Mutating a nanobody against a bacterial DUF4263 protein

The target was a bacterial DUF4263 domain-containing protein.

Target sequence: MTTVQELDLELSFPGAKAVIHFDDNDYHASSTVQRVDFIAEYEAHYLFIEIKDPDIPTAQNPAAFLAKFNSGKLVQSLAGKFRDTQFFRSAQGKNDRKVLYLVLLSMQSLDDALLLAKQDELRKAIPIRHADWADDCAASCIILNFEQWKRQFGEQSLRRISEGAA

Starting nanobody, numbered sequentially along the chain: QVQLQESGGGLVQPGGSLRLSCAASGSISNAFEIGWYRQAPGKQREPVAISLFGGSPLYAEPVKGRFTISRDNAQNKVYLQMNSLKPEDTAVYYCWLLVLEDDGGSWGQGTQVTVSS

Modelled complex:
């Protein structure tokens, strides 16, 4: 079981063949190409994973994150990361499988309808599909909270490091 | 790849109810995402109700409290109960299923819902 860490969060991806810390400085530190946090590789698909943790216990400016969320800046940033990551992967010759874009968002106060609306806004901003394209550029784009992540990947797939020294 | 077929659409008066059904050709028990989307004429397809595996459903604001998504894993069916229908609910409704093991998601063909007096 491959385990990775992003700040105060520990994640695992049961069944993944590999997990790449894709925005690590040891991988092509190009300042002109954005990158998602992780790529998890499976037999038939890739996961592109971006993590936003405004609820990290040491957070000092939750109003700033909310402003970014409400203004559409968060969506534009997430869309840019996906597009640049796809470009980078295509240039590596690793565009041989379908991609699922997962955004893990810790924001506990987020209303469910607002989460769904932001997910849809993100899908359109990437965009996942265009009338001129033969196929969608991703299988889907999903914003998950912690509970939804654990339901999908297992209870042990995600923990906040500061809350539980195991 | 799983095949999806919607049914249960039709013409209904405002305030009425419809129940949409989506039959899947394979198991939905391990689906990453199950949902209903809709597309009104001249508009982009938009989410209505989404259920992630094992989680509570998410509803779009215009349908919250009026629509209920449910599933029958034994029969591989997904439902959308639509109550208190309004003219703005008029659209083609699409079933969506994402199974990671099957290399992506599947859309149904859509079922028309028309709310008009």

All structures and binding effects described here were predicted by computation, and none should be taken as an experimental finding.

The first trial made L100V in the binder's CDR3, and the variant showed no real gain or loss in predicted binding. The binder's Leu100 had rested against the target's His45 and the target's own Leu100, whereas the shorter valine kept only the histidine contact. Elsewhere, binder Phe53 picked up target Leu144, and binder Gly54 lost a backbone hydrogen bond to target Arg151. These shifts apparently mattered little or cancelled out, and the starting design was retained.

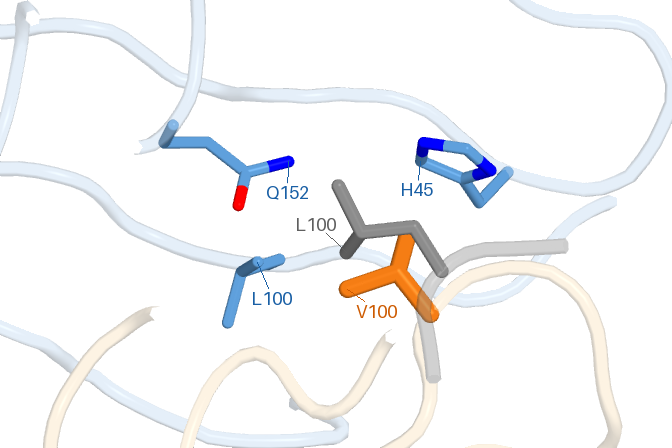
The L100V site, with the old side chain in gray, the new one in orange, and target His45, Leu100 and Gln152 in blue. Dashes in these pictures mark polar contacts in a single prediction; only those that persist from model to model count as bonds in the text.

The short version for L58G, in CDR2, was that binding was predicted to worsen. The leucine had lain against target Asp112, while glycine only grazed Asp112 and Leu116. Binder Gln44 gained a hydrogen bond to target Lys124, but binder Phe32 came away from target Leu102. Removing the side chain probably left a gap against the target's helix and may have loosened the binder's backbone. The mutation was dropped.

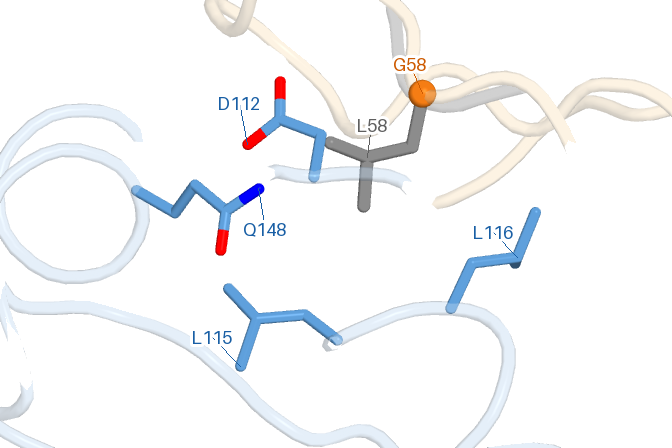
L58G beside target Asp112, Leu115, Leu116 and Gln148.

Next came L58M, and from the model one would expect this variant to bind more tightly than the starting design. Methionine sat against target Asp112 just as leucine had, so the contacts did not explain the gain. Its longer, unbranched side chain may simply have followed the helix surface more comfortably. L58M was carried forward in the best design so far.

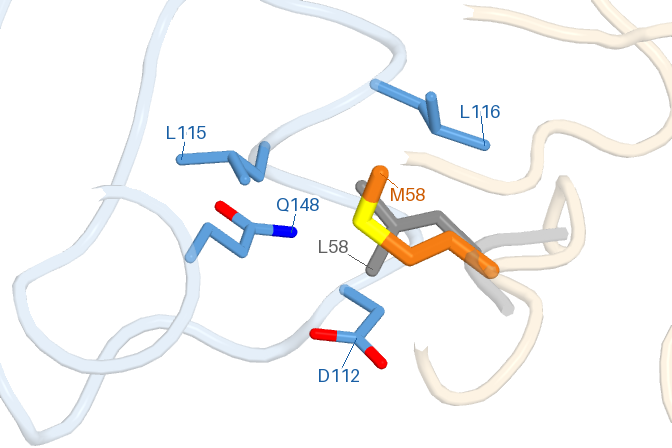
L58M with target Asp112, Leu115, Leu116 and Gln148 around it.

The binder was then modified through E33A/L52I/F53L/L98P, spanning all three CDRs, and its predicted affinity fell sharply. Beforehand, binder Glu33 had formed a salt bridge with target Arg123. The binder's Leu52 had leaned on target Ile142 and Gln148, its Phe53 had met target Gln152, and its Leu98 had brushed target Leu100, Ala139, Ser140 and Ile142. The variant could not be placed reliably on the target, leaving no new contacts to inspect. Losing the salt bridge and constraining CDR3 with proline were both plausible causes, but the trial could not separate the four mutations. The set was discarded.

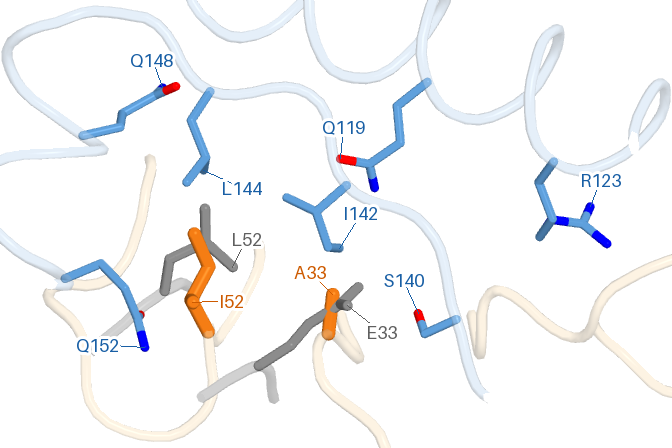
E33A and L52I near target Gln119, Arg123, Ile142, Leu144 and Gln148.

The next entry was M58Y, and computed affinity worsened greatly relative to the best design so far. Where methionine had fitted against target Asp112, tyrosine left the model without a trustworthy binding arrangement. Taken with the glycine and leucine results, this suggested a site that needed filling but could not accommodate a broad, rigid ring. Met58 stayed.

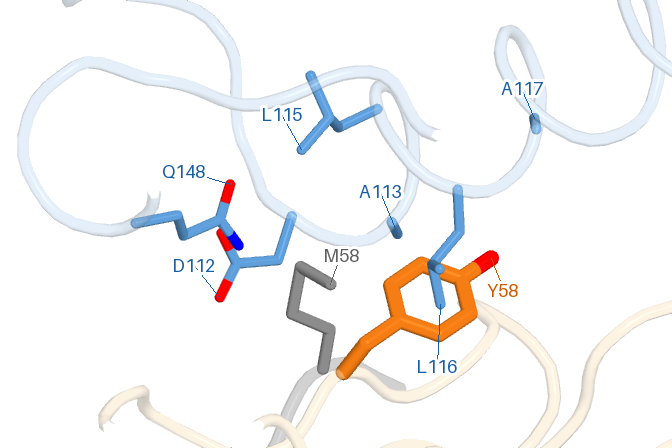
M58Y laid onto the earlier design's pose, beside target Asp112, Ala113, Leu115 and Leu116.

The E33M variant, altered in CDR1, was one to drop, with far worse predicted binding. Methionine gave up the salt bridge to target Arg123 and settled against target Ile142. The binder's Tyr37 also lost its hydrogen bond to Arg123, and its Arg45 switched a backbone hydrogen bond from target Lys124 to Arg123. Binder Leu52 moved from target Ile142 to Leu144, while binder Trp96 met target Ser140. The new packing seemed a poor substitute for a carboxylate and a hydroxyl holding the arginine between them.

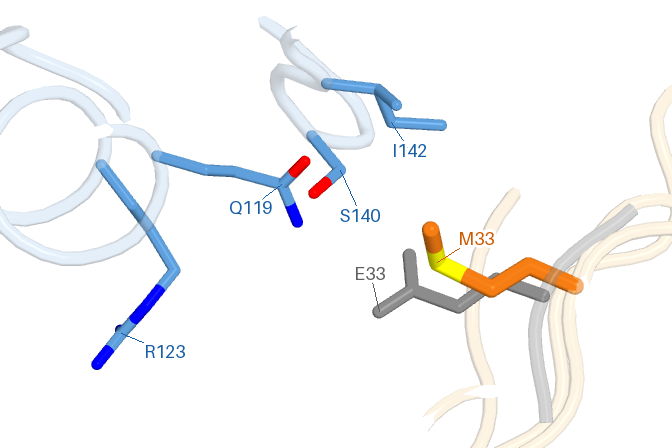
E33M among target Gln119, Arg123, Ser140 and Ile142.

For F53L alone, in CDR2, the short version was no expected change in binding. Phenylalanine had lain against target Gln152, and leucine only skimmed it, so the ring's contact with this polar side chain was probably worth little. That also made F53L an unlikely sole cause of the earlier four-mutation setback. It was not taken up.

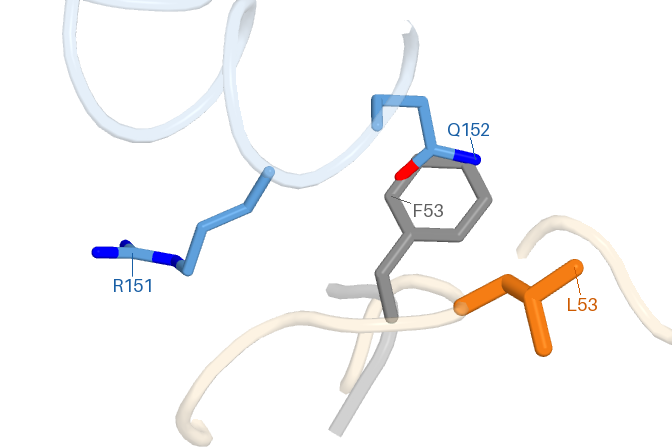
F53L next to target Arg151 and Gln152.

One would expect the E33H variant, compared with the best design so far, to bind far more weakly. Like methionine, histidine rested on target Ile142 without forming the salt bridge to target Arg123, and binder Tyr37 again lost its hydrogen bond to that arginine. A hydrogen bond from binder Gln44 to target Lys124 and contact between binder Trp96 and target Ser140 did not compensate. Histidine is polar but offers no negative charge, so polarity alone appeared insufficient here. Glu33 was kept.

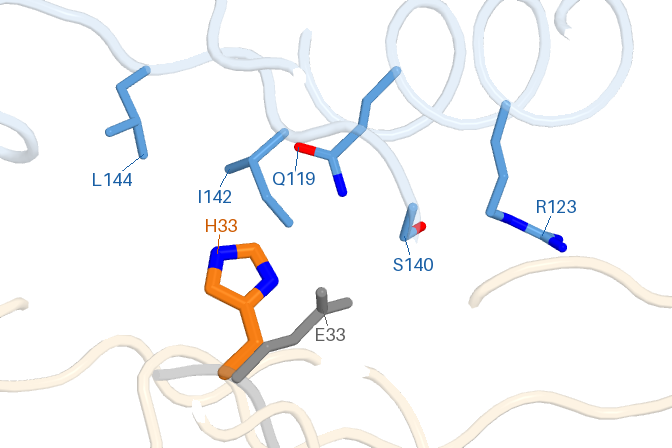
E33H with target Gln119, Arg123, Ser140, Ile142 and Leu144.

It was through D103S, in CDR3, that the binder was next modified, and its modelled affinity held steady. In the best design so far, the aspartate made only glancing contact with target Lys98, and serine did the same. Opposite charges near each other need not form a useful salt bridge, and this pair apparently contributed little. The mutation was not retained.

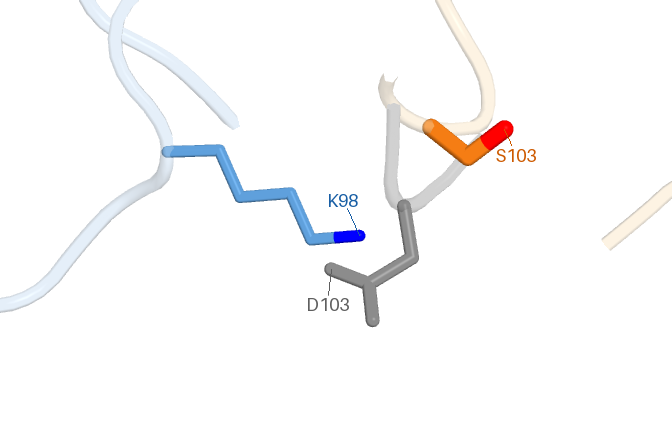
D103S beside target Lys98.

Then came E33L/F53Y/L100Y/G104S, and predicted affinity worsened severely. Before the change, the binder's Glu33 had paired with target Arg123, its Phe53 had touched target Gln152, and its Leu100 had met target Leu100, while its Gly104 had no consistent partner. Afterwards, no dependable model of the complex emerged. Loss of the glutamate was the natural suspect, given the single mutations at that position, although the other three changes could have contributed. None was carried forward.

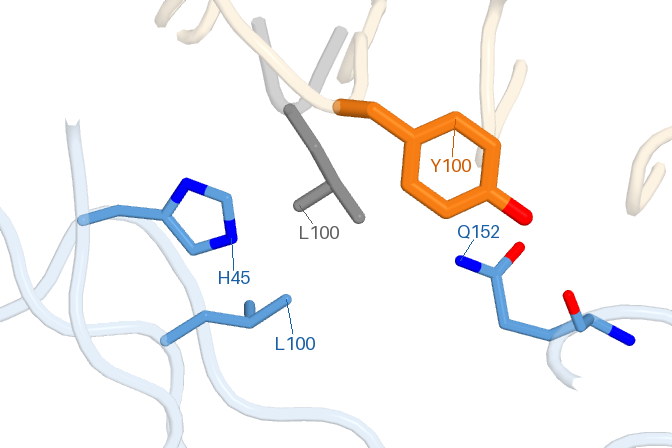
L100Y superimposed on the earlier design's pose, near target His45, Leu100 and Gln152.

The F53R variant was a keeper, predicted to bind the target better. Where phenylalanine had merely rested against target Gln152, arginine engaged it through hydrogen bonding, including a backbone interaction. Since exchanging one hydrophobic residue for another had made no difference here, the gain probably came from giving the glutamine a polar partner. Arg53 joined Met58 in the best design so far.

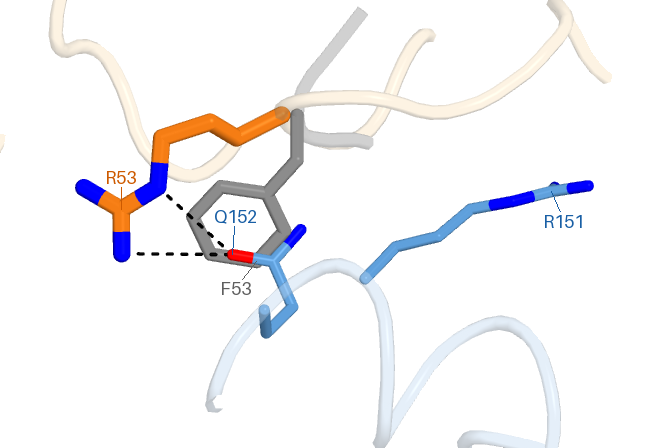
F53R alongside target Arg151 and Gln152.

The short version for F32W/S56D/P57T/G105S was better predicted binding. In CDR1, tryptophan kept phenylalanine's contacts with target Leu100, Leu102 and Gln152, gave up Ile142, and reached Leu47 and Phe153, spreading its larger ring over a mostly hydrophobic patch. In CDR2, Ser56 had scarcely reached target Arg151, whereas aspartate formed a salt bridge with it and also lay against target Gln148. Binder Thr57 grazed target Asp112 as proline had, and binder Ser105 lost glycine's faint contact with target Ala139.

Around these sites, the binder's Pro47, Met58 and Leu98 gained packing against target Leu116, Leu115 and Ser140, respectively, while its Leu52 eased away from target Ile142 and Gln148. Trp32 and Asp56 offered the most persuasive chemistry, but neither was tested alone, so the gain belonged to the group. All four mutations entered the best design so far.

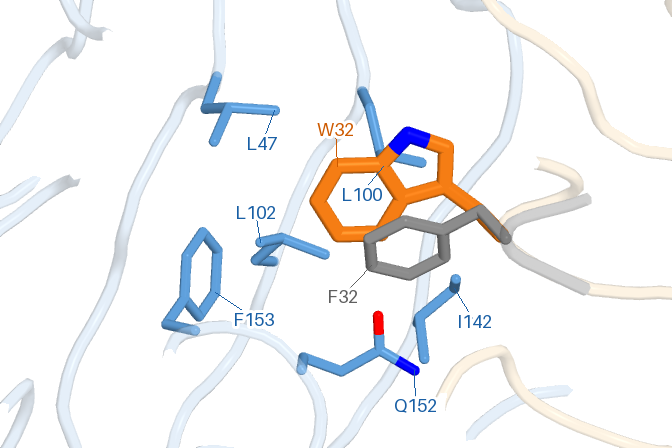
F32W among target Leu47, Leu100, Leu102, Ile142, Gln152 and Phe153.

With R53K, one would expect binding about as tight as that of the best design so far. Lysine lay against target Gln152 without arginine's hydrogen bonds, but the neighbouring binder Gly54 acquired a backbone hydrogen bond to the same glutamine. That may have compensated, suggesting that the loop's polar contact with Gln152 mattered more than which residue supplied it. Arg53 remained.

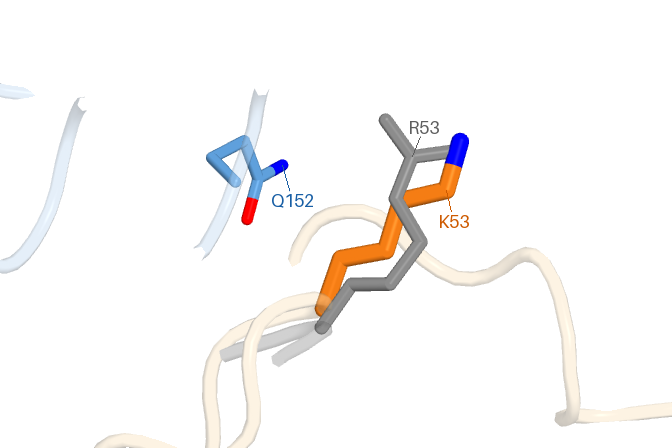
R53K next to target Gln152.

When the binder was modified through L52T/D56E/T57I/L100A, its predicted affinity fell. Thr52 lost leucine's light contacts with target Ile142, Leu144 and Gln152. Glu56 preserved the salt bridge to target Arg151 and the contact with Gln148, but its extra length brought negative charge close to target Asp112. Ile57 still only brushed that aspartate, and Ala100 still met target His45 and Leu100.

Elsewhere, binder Trp32 exchanged target Leu47 for Ile142, binder Arg53 lost its backbone hydrogen bond to target Gln152, and binder Met58 left target Leu115. In return, binder Glu33 gained a hydrogen bond to target Gln119, and binder Trp96 reached target Ser140. Charge repulsion and a less well seated CDR2 were reasonable explanations, though no single mutation could be blamed. The set was rejected.

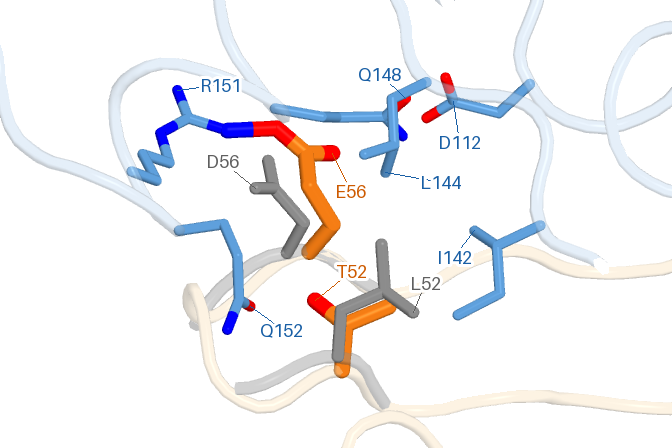
D56E and L52T near target Asp112, Ile142, Leu144, Gln148, Arg151 and Gln152.

T57I was then tried alone, and computed affinity was maintained. Threonine and isoleucine both made only marginal contact with target Asp112, and binder Met58 again lost its packing against target Leu115. Neither this mutation nor that lost contact therefore seemed sufficient to explain the preceding decline. Thr57 was kept.

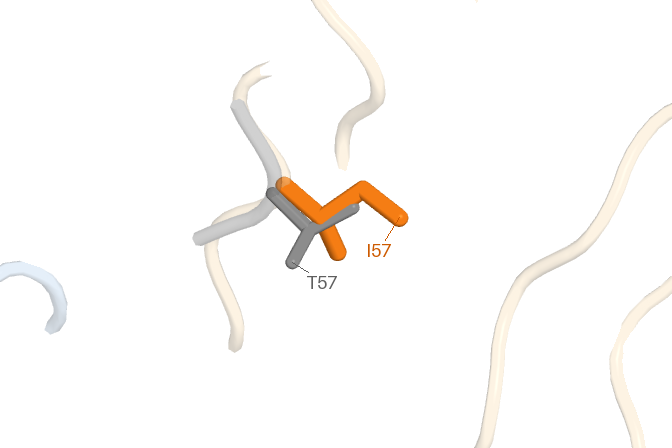
T57I, with no target residue close enough to be drawn.

The best design overall carried F32W/F53R/S56D/P57T/L58M/G105S. It was predicted to bind far better than the starting nanobody, and its interface was modelled with confidence.

Final sequence: QVQLQESGGGLVQPGGSLRLSCAASGSISNAWEIGWYRQAPGKQREPVAISLRGGDTMYAEPVKGRFTISRDNAQNKVYLQMNSLKPEDTAVYYCWLLVLEDDGSSWGQGTQVTVSS

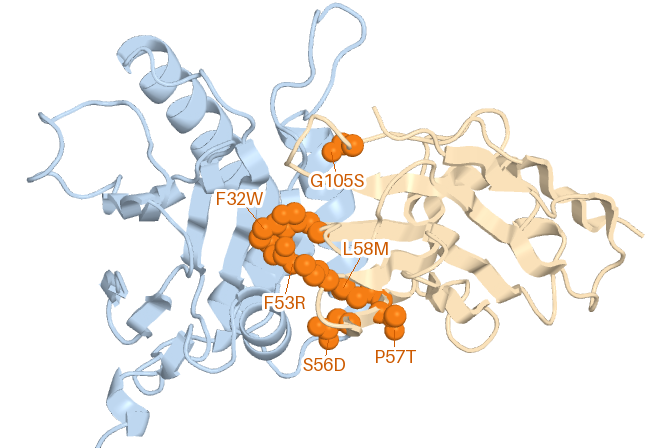
The whole final complex, with the target in pale blue, the binder in pale orange, and side chains that differ from the start as orange spheres.

Above all, the predictions favored a binder that met target Arg123 with glutamate at position 33, supported by a hydrogen bond from Tyr37. They also favored a flexible hydrophobic side chain at binder position 58, where methionine lay along target Asp112, Leu115 and Leu116, with binder Pro47 and Ile50 helping to cover Leu116. At position 53 they preferred a long, basic residue, with the loop hydrogen bonding to target Gln152. Tryptophan at 32 over the target's leucine-rich strands and aspartate at 56 opposite target Arg151 were favored as part of a group. The framework took part as well, with binder Gln44 and Arg45 meeting target Lys124 and binder Lys64 pairing with target Asp111, although binder Glu61 left a like charge near that aspartate.

The changes to avoid, by these predictions, were removing the negative charge at binder position 33 and putting glycine or tyrosine at 58. Lengthening the acid at 56 toward target Asp112 and placing proline at 98 were also suspect, though each was seen only alongside other mutations. Binder positions 57, 100 and 103 tolerated the single substitutions tried, with no predicted gain.